# Reading a minibinder's interface with a tick protein

The target is a putative 8.9 kDa secreted protein from Ixodes: MPSPVGVLYAAAVVVAFCHISDGSISRVAVPVKNGKCAYDGHLLSHNYALDRQSPCEKVICDTKQRVVYIGLCSPVANPENCEIRTREERYPYCCPQPYCGKP

The starting binder is a helical minibinder of 88 residues: DEEELEREIIKMEIKADLLIQKLMSLAYSKRRKEAKKILKKFERTYRRFKRFMKRNRKDKSYSEVRRKFRKFYRRFLYVKRYVKKAEQ

The predicted pose of the binder on its target:
Amino acid sequence: MPSPVGVLYAAAVVVAFCHISDGSISRVAVPVKNGKCAYDGHLLSHNYALDRQSPCEKVICDTKQRVVYIGLCSPVANPENCEIRTREERYPYCCPQPYCGKP
Amino acid sequence: DEEELEREIIKMEIKADLLIQKLMSLAYSKRRKEAKKILKKFERTYRRFKRFMKRNRKDKSYSEVRRKFRKFYRRFLYVKRYVKKAEQ
């Protein structure tokens, strides 16, 4: 039987190569109603990941800690001052992106 | 402990989506060489992880990680097509 160490190894392989900081993750305390996180009009089961468009965010419920983890859009680097565009799609595709025109 | 592991898995899921955002941002800003470097590095890791999950497909101790991996796999294929399309 693989140990919790084996599960950590598999998760660490994915995370180690993403090179993404925690700066875009928020943690928000929420009520838990009937075993579900109550967040912004949604009832979310434990570990359920809701990908939203408006606002553009990912919401993951943790009923044990009575919080939701919110994946935010990363800050937009725009040194060329290009137009910032958004798409009508769910997180992360709705995040603002610089559009510097066609190649 | 189990609660800490669950929190790290949640962080992993969000970080994976942030990588997708970065790849899309680079592709739309005409920084295709950077996007290709990041995609190649991630793809090597992704293939290694995919092989691991295949070898262990009947092991229920990986069930939560396996579920999150399947969910993310579709997103990876989606962004991969967009990065390739931007190269044209």
């Amino acid at each position: 039987m693989p140990s919790p160490v084996g599960v950590l190894y598999a998760a660490a392989v994915v995370v180690a190569f993403c090179h993404i900081s925690d700066g875009s993750i928020s943690r928000v305390a929420v009520p838990v109603k009937n075993g579900k996180c109550a967040y912004d009009g949604h009832l979310l089961s434990h570990n359920y990941a809701l990908d939203r468009q408006s606002p553009c965010e990912k919401v993951i419920c943790d009923t044990k800690q009575r919080v939701v983890y919110i994946g935010l859009c990363s800050p937009v680097a725009n040194p060329e001052n290009c137009e910032i565009r958004t798409r009508e799609e769910r997180y992360p595709y709705c995040c603002p992106q610089p559009y510097c025109g066609k190649p | 402990d189990e609660e800490e592991l669950e929190r790290e898995i949640i962080k992993m899921e969000i970080k994976a989506d942030l990588l997708i955002q970065k790849l899309m941002s680079l592709a739309y800003s005409k920084r295709r060489k950077e996007a290709k470097k990041i995609l190649k590095k991630f793809e090597r890791t992704y293939r290694r992880f995919k092989r691991f999950m295949k070898r262990n497909r009947k092991d229920k101790s990986y069930s939560e990680v396996r579920r999150k991996f399947r969910k993310f796999y579709r997103r990876f294929l989606y962004v991969k097509r967009y990065v390739k399309k931007a190269e044209q």

The binder's first helix lies across target strands bearing I25, K58, I60 and Y69, and continues toward target P92 and Y93. Its third helix passes target D51 and R87. Every structure here is predicted, and every verdict on binding is computed from those structures rather than measured.

Each round makes one swap in the template, the best binder so far.

## The first helix and its surroundings

Q: Is predicted binding diminished in the I14F variant?

A: No, it is predicted to be enhanced. Binder I14 rests on target I25, I60, Y69 and G71. Phenylalanine keeps all of these and adds K58 and I70, so a broad ring probably covers this largely nonpolar patch better. Binder R75 also gains contact with target Y93, while binder Y28 loses target R87. I14F enters the template.

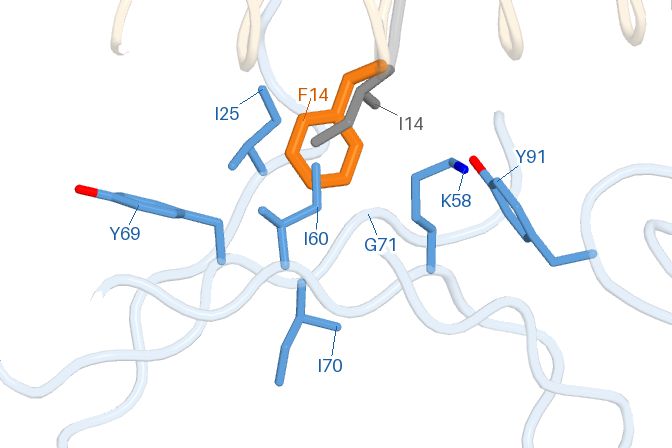
I14F beside target I25, K58, I60 and Y69, with the old side chain gray, the new one orange and target residues blue. Here and below, any dashes link polar atoms that lie close in one sampled model; the text follows the consensus of the predictions, so the two can differ.

Q: With L18F, would the modelled binder hold on more firmly?

A: No, about as firmly as before, by prediction. Leucine lies against target I20, whereas phenylalanine lies against target I25, and binder Q21 gains a hydrogen bond to target S74. Trading one nonpolar partner for another may roughly cancel out. The template keeps L18.

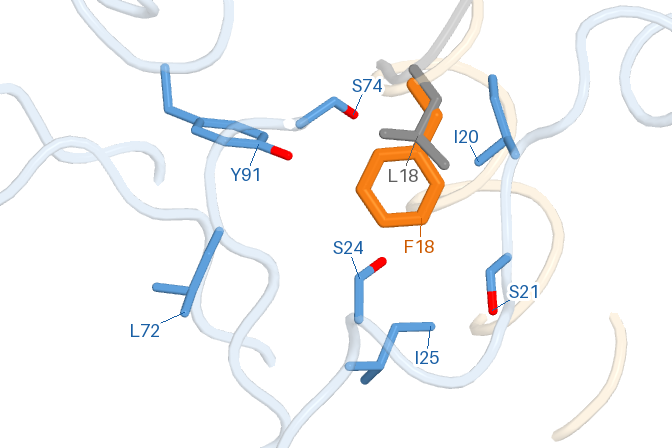
L18F near target I20, I25 and S74.

Q: How does F52M affect predicted recognition of the target?

A: Computed recognition looks essentially the same. Binder F52, on the second helix, has no persistent target contact in this template, and methionine only grazes target Y9. The swap is set aside.

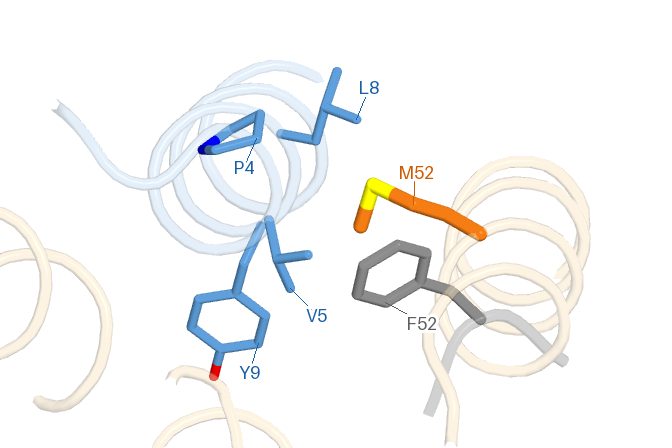
F52M near target L8 and Y9.

Q: Before F14L goes on the order sheet, is it expected to hurt binding?

A: Yes, predicted binding suffers. Leucine still reaches target I25 and I60 but lets go of K58, Y69, I70 and G71. Greasiness alone seems insufficient here, and the ring's breadth appears to matter. F14 stays.

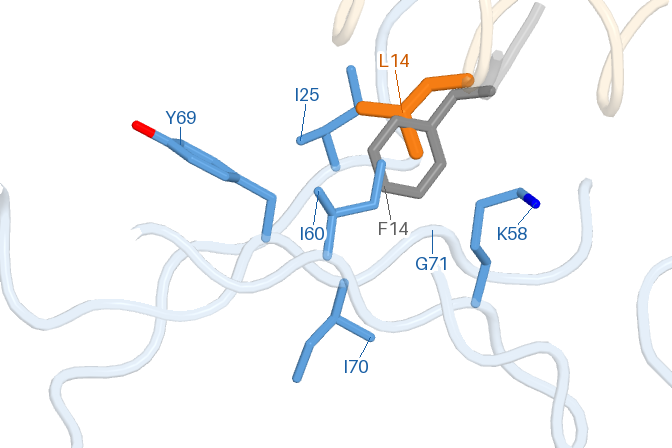
F14L against target I25, I60, Y69 and G71.

Q: Does K22R make the binder less sticky in the prediction?

A: No, it is modelled as about equally sticky. Lysine brushes target H19. Arginine keeps the positive charge and settles on target I20, which binder L18 gives up for target G23. Contacts shuffle without evident gain, so K22 remains.

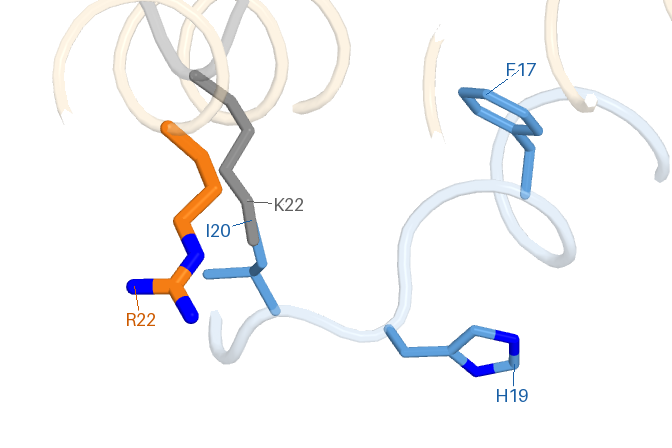
K22R beside target H19 and I20.

## The rim and the supporting helices

Q: Is computed binding diminished by Y82E?

A: No, it is predicted to be about the same. Tyrosine leans on target R87, and glutamate forms a salt bridge with it instead. Binder Y28 also regains that arginine. Pairing opposite charges may simply repay the lost ring contact, and the template keeps Y82.

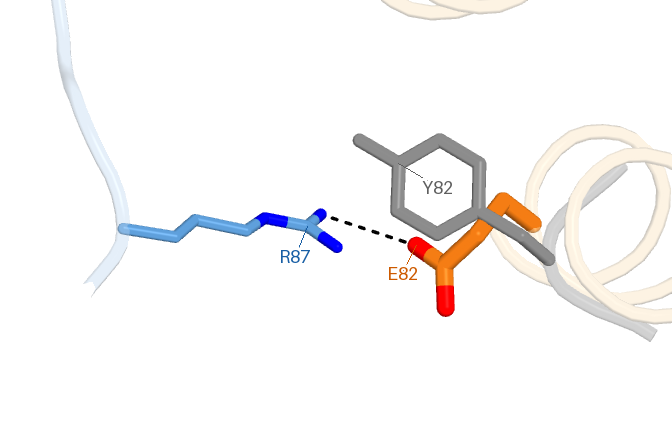
Y82E beside target R87.

Q: Would L5M give a firmer predicted hold?

A: No, the modelled hold is much as before. Leucine skims target V7, and methionine skims V7 and P2. Neither nonpolar side chain finds much to grip, so L5 stays.

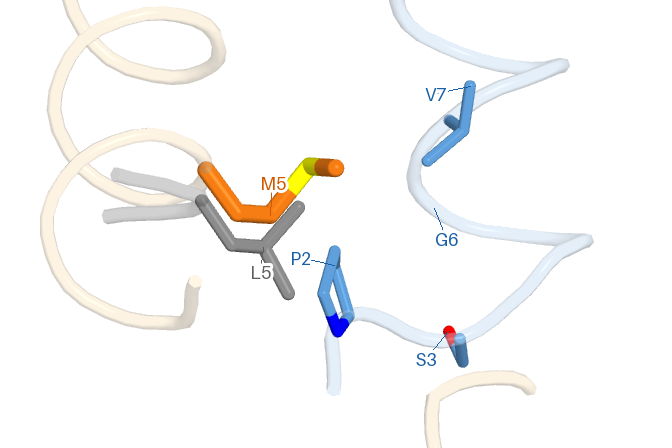
L5M near target P2 and V7.

Q: Can you tell me what R67E does to modelled recognition?

A: Predicted recognition suffers. Neither arginine nor glutamate makes lasting contact with the target, though binder R75 loses its packing against target Y93. The charge reversal might act indirectly, but the contacts do not settle the cause. R67 is retained.

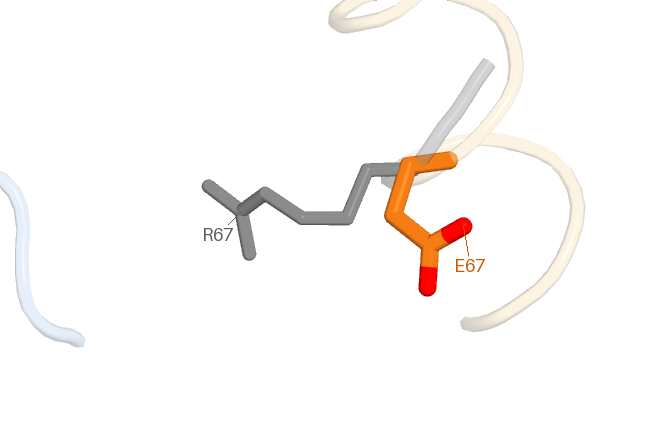
R67E, with the old binder laid onto the new pose and no target residue close enough to draw.

Q: If we order F42I, should we expect binding to suffer?

A: No, the prediction is essentially neutral. Neither side chain at this second-helix position holds the target consistently. Binder L18 and K22 pick up contacts around target I20, D22 and G23, without apparent benefit. The template is unchanged.

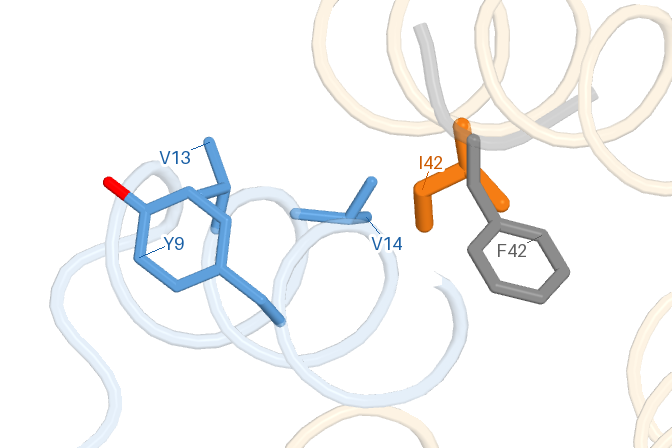
F42I near target Y9, V13 and V14.

Q: With F52L, is the binder predicted to become less sticky?

A: No, it is predicted to become stickier. Leucine has no stable target contact, just like the phenylalanine it replaces, but the pose shifts. Binder E6 and K68 now rest on target N47, while binder L18 leaves target I20 and binder R75 leaves target Y93. The benefit probably comes indirectly, through a reseating that methionine did not produce. F52L joins I14F in the template.

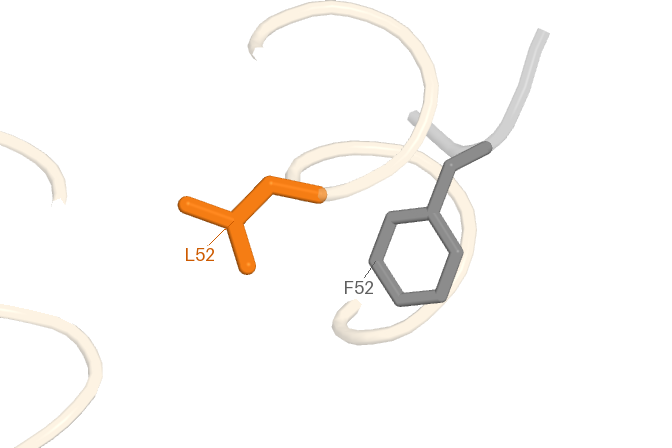
F52L, with the old binder laid onto the new pose and no target residue near enough to show.

## Around target K58, R87 and Y93

Q: Is expected binding diminished in the D17H variant?

A: Yes, the predicted loss is large. Aspartate forms a salt bridge with target K58 and fits against target Y91 and P92, despite the like charge of target D51 nearby. Histidine yields no reliable pose, so its contacts cannot be read. Losing the negative charge, adding bulk, or both could be responsible. D17 stays.

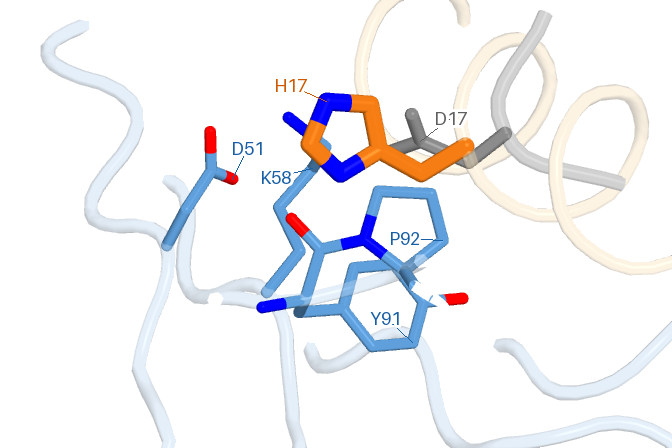
D17H laid onto the earlier design's pose, beside target D51, K58, Y91 and P92.

Q: Given M24Y, would the binder be expected to grip more firmly?

A: No, far less firmly in the prediction. Methionine touches target R87, Y93 and Q97, and tyrosine keeps only Q97. A backbone hydrogen bond between binder Y28 and target C100 also disappears. A flexible chain presumably follows this surface better than a rigid ring, and M24 is kept.

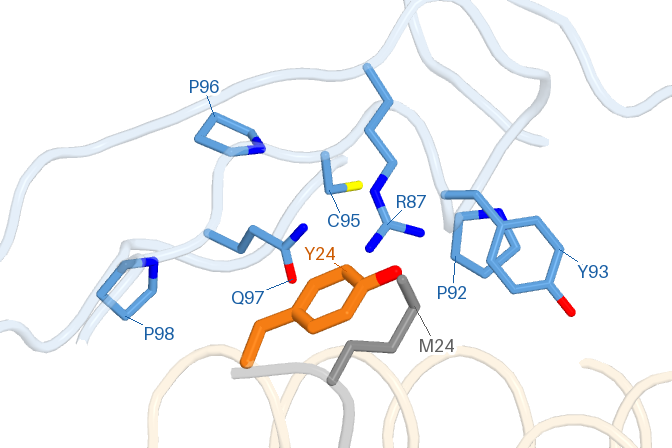
M24Y among target R87, Y93 and Q97.

Q: What is the effect of Y78I on computed recognition?

A: Recognition is predicted to suffer. Tyrosine hydrogen-bonds to target R87 and lies against target Y93. Isoleucine, shorter and without a hydroxyl, only grazes Y93. Binder Y28 picks up a hydrogen bond to R87, but that apparently does not compensate. Y78 remains.

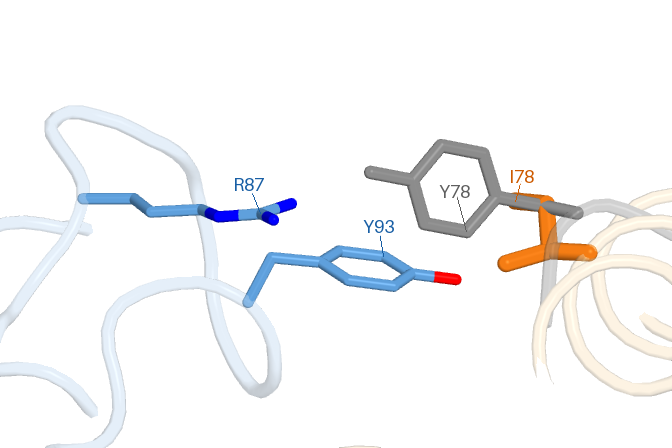
Y78I beside target R87 and Y93.

## The target's I25 loop and the outer edge

Q: Before we order L18F on the present template, is it predicted to hurt binding?

A: No, it actually helps predicted binding. Leucine now makes only glancing contact with target G23 and S74. Phenylalanine sits on G23 and I25, and binder Q21 again gains its hydrogen bond to target S74. Why does this differ from the earlier neutral result? Leucine has since lost target I20, so the ring probably has less to displace. L18F is carried forward.

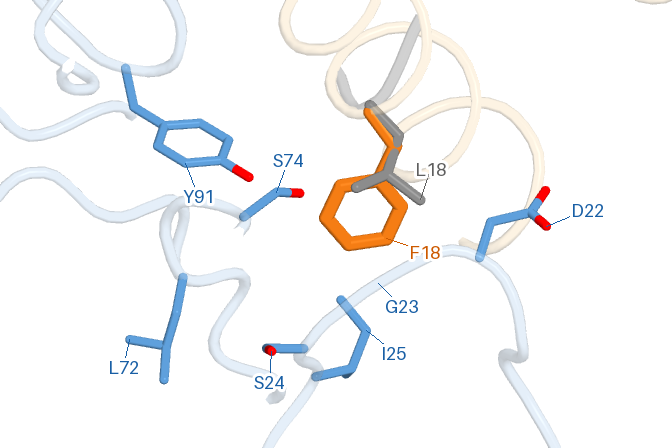
L18F beside target G23, I25 and S74.

Q: Does the modelled binder become less sticky with Y82R?

A: Yes, it is predicted to be far less sticky. Tyrosine has no regular contact in this template, while arginine puts positive charge near target R87. Repulsion is the likely cause, consistent with glutamate being tolerated here earlier. Y82 stays.

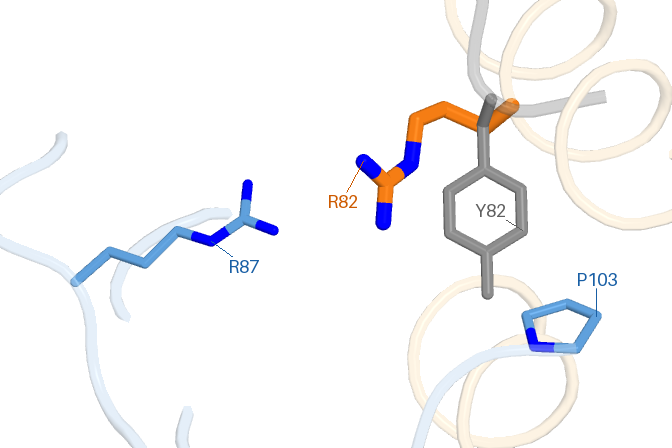
Y82R near target R87 and P103.

Q: Does R31K diminish predicted binding?

A: Yes, computed binding is diminished. Both side chains are positive and neither keeps hold of the target, so the contacts leave this result unexplained. The template retains R31.

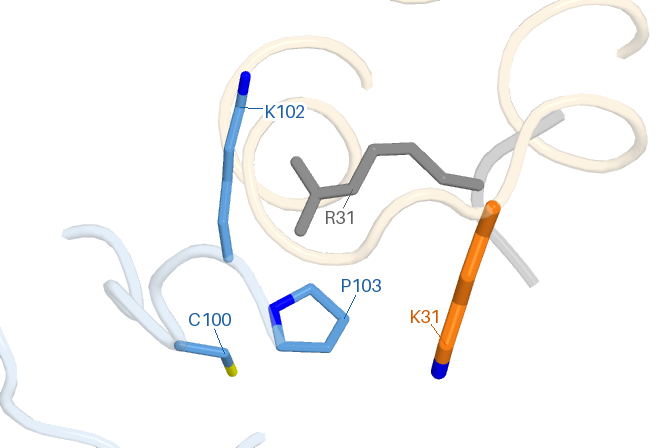
R31K near target C100, K102 and P103.

## The strand face around target I60

Q: Would E13W let the binder hold on more firmly, as modelled?

A: No, the predicted hold is much weaker. Glutamate rests on target I60. Tryptophan moves onto target A49 and K58, and binder E6 loses its packing against target N47. The bulky ring may disturb how the helix sits, and it removes a negative charge near K58. E13 is kept.

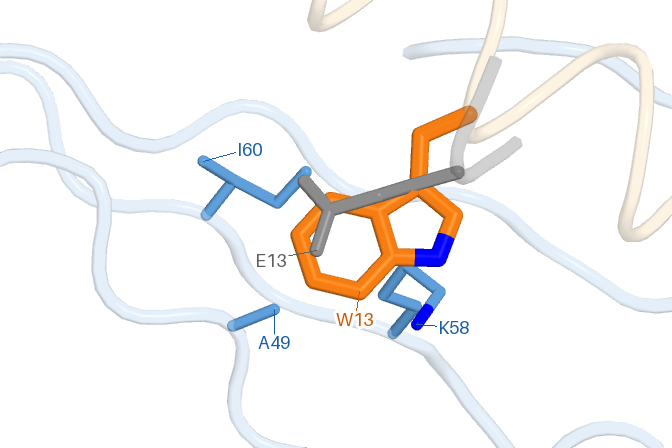
E13W beside target A49, K58 and I60.

Q: Help me understand F14I: what happens to predicted recognition?

A: Modelled recognition suffers. Phenylalanine spans target I25, K58, I60 and Y69 through G71, whereas isoleucine now meets target F17 and I20 instead. Binder E6 loses its bonds to target H46 and K64, and binder I10 loses target Y69. The ring seems to keep the neighbouring helix seated too, so F14 remains.

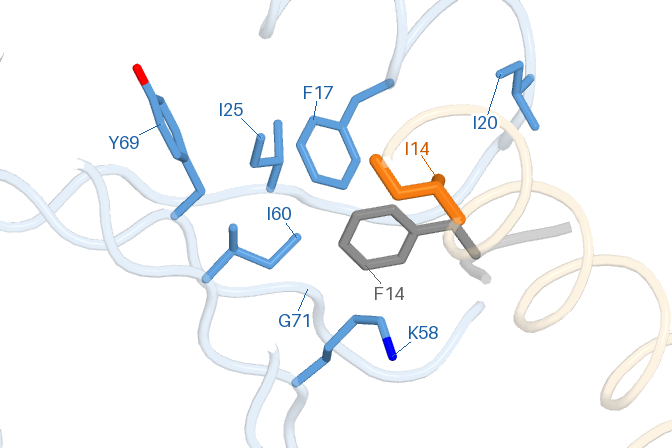
F14I with target F17, I20, I25, I60 and Y69.

Q: Before F14L is ordered on this template, does the prediction say it hurts binding?

A: Yes, predicted binding suffers greatly. Leucine again keeps only target I25 and I60. Binder E6, I10 and E13 also lose target K64, Y69 and I60, respectively. As with isoleucine, the smaller side chain seems unable to anchor the helix. F14 stays.

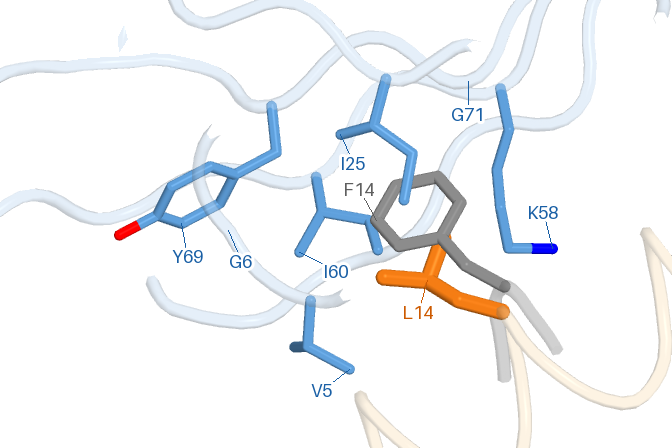
F14L among target I25, K58, I60 and Y69.

## What this target wants

The best design carries I14F/L18F/F52L and is predicted to bind far better than the start, with a confidently modelled interface.

Its sequence is: DEEELEREIIKMEFKADFLIQKLMSLAYSKRRKEAKKILKKFERTYRRFKRLMKRNRKDKSYSEVRRKFRKFYRRFLYVKRYVKKAEQ

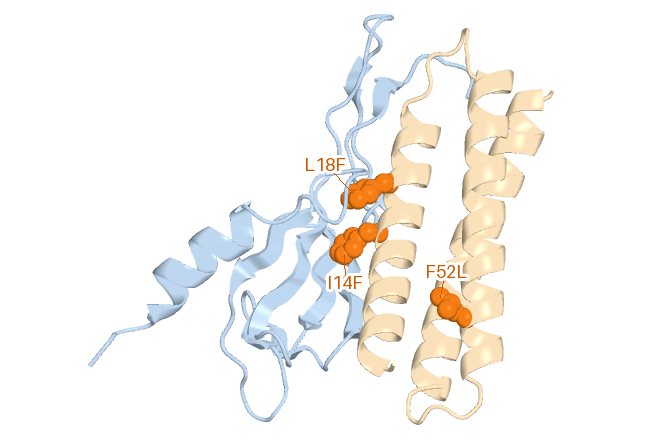
The whole final complex, with the target pale blue, the binder pale orange and the side chains that differ from the start as orange spheres.

The predictions favor a first helix anchored by a broad aromatic ring at binder position 14, covering target I25, I60 and Y69. They favor another phenylalanine at 18, against target G23 and I25, once leucine occupies binder position 52, away from the interface.

Around these rings, the models prefer binder D17 paired with target K58, E13 against target I60, flexible M24 beside target Y93 and Q97, and aromatic Y78 on target Y93. Binder E6, Q21, K71 and R75 add polar links to target K64, S74 and D51, though none was swapped.

The predictions argue against leucine or isoleucine at binder position 14, isoleucine at 78, the rings tried at 13, 17 and 24, and positive charge at 82 near target R87. They also favor keeping binder R31 and R67, for reasons the contacts do not reveal.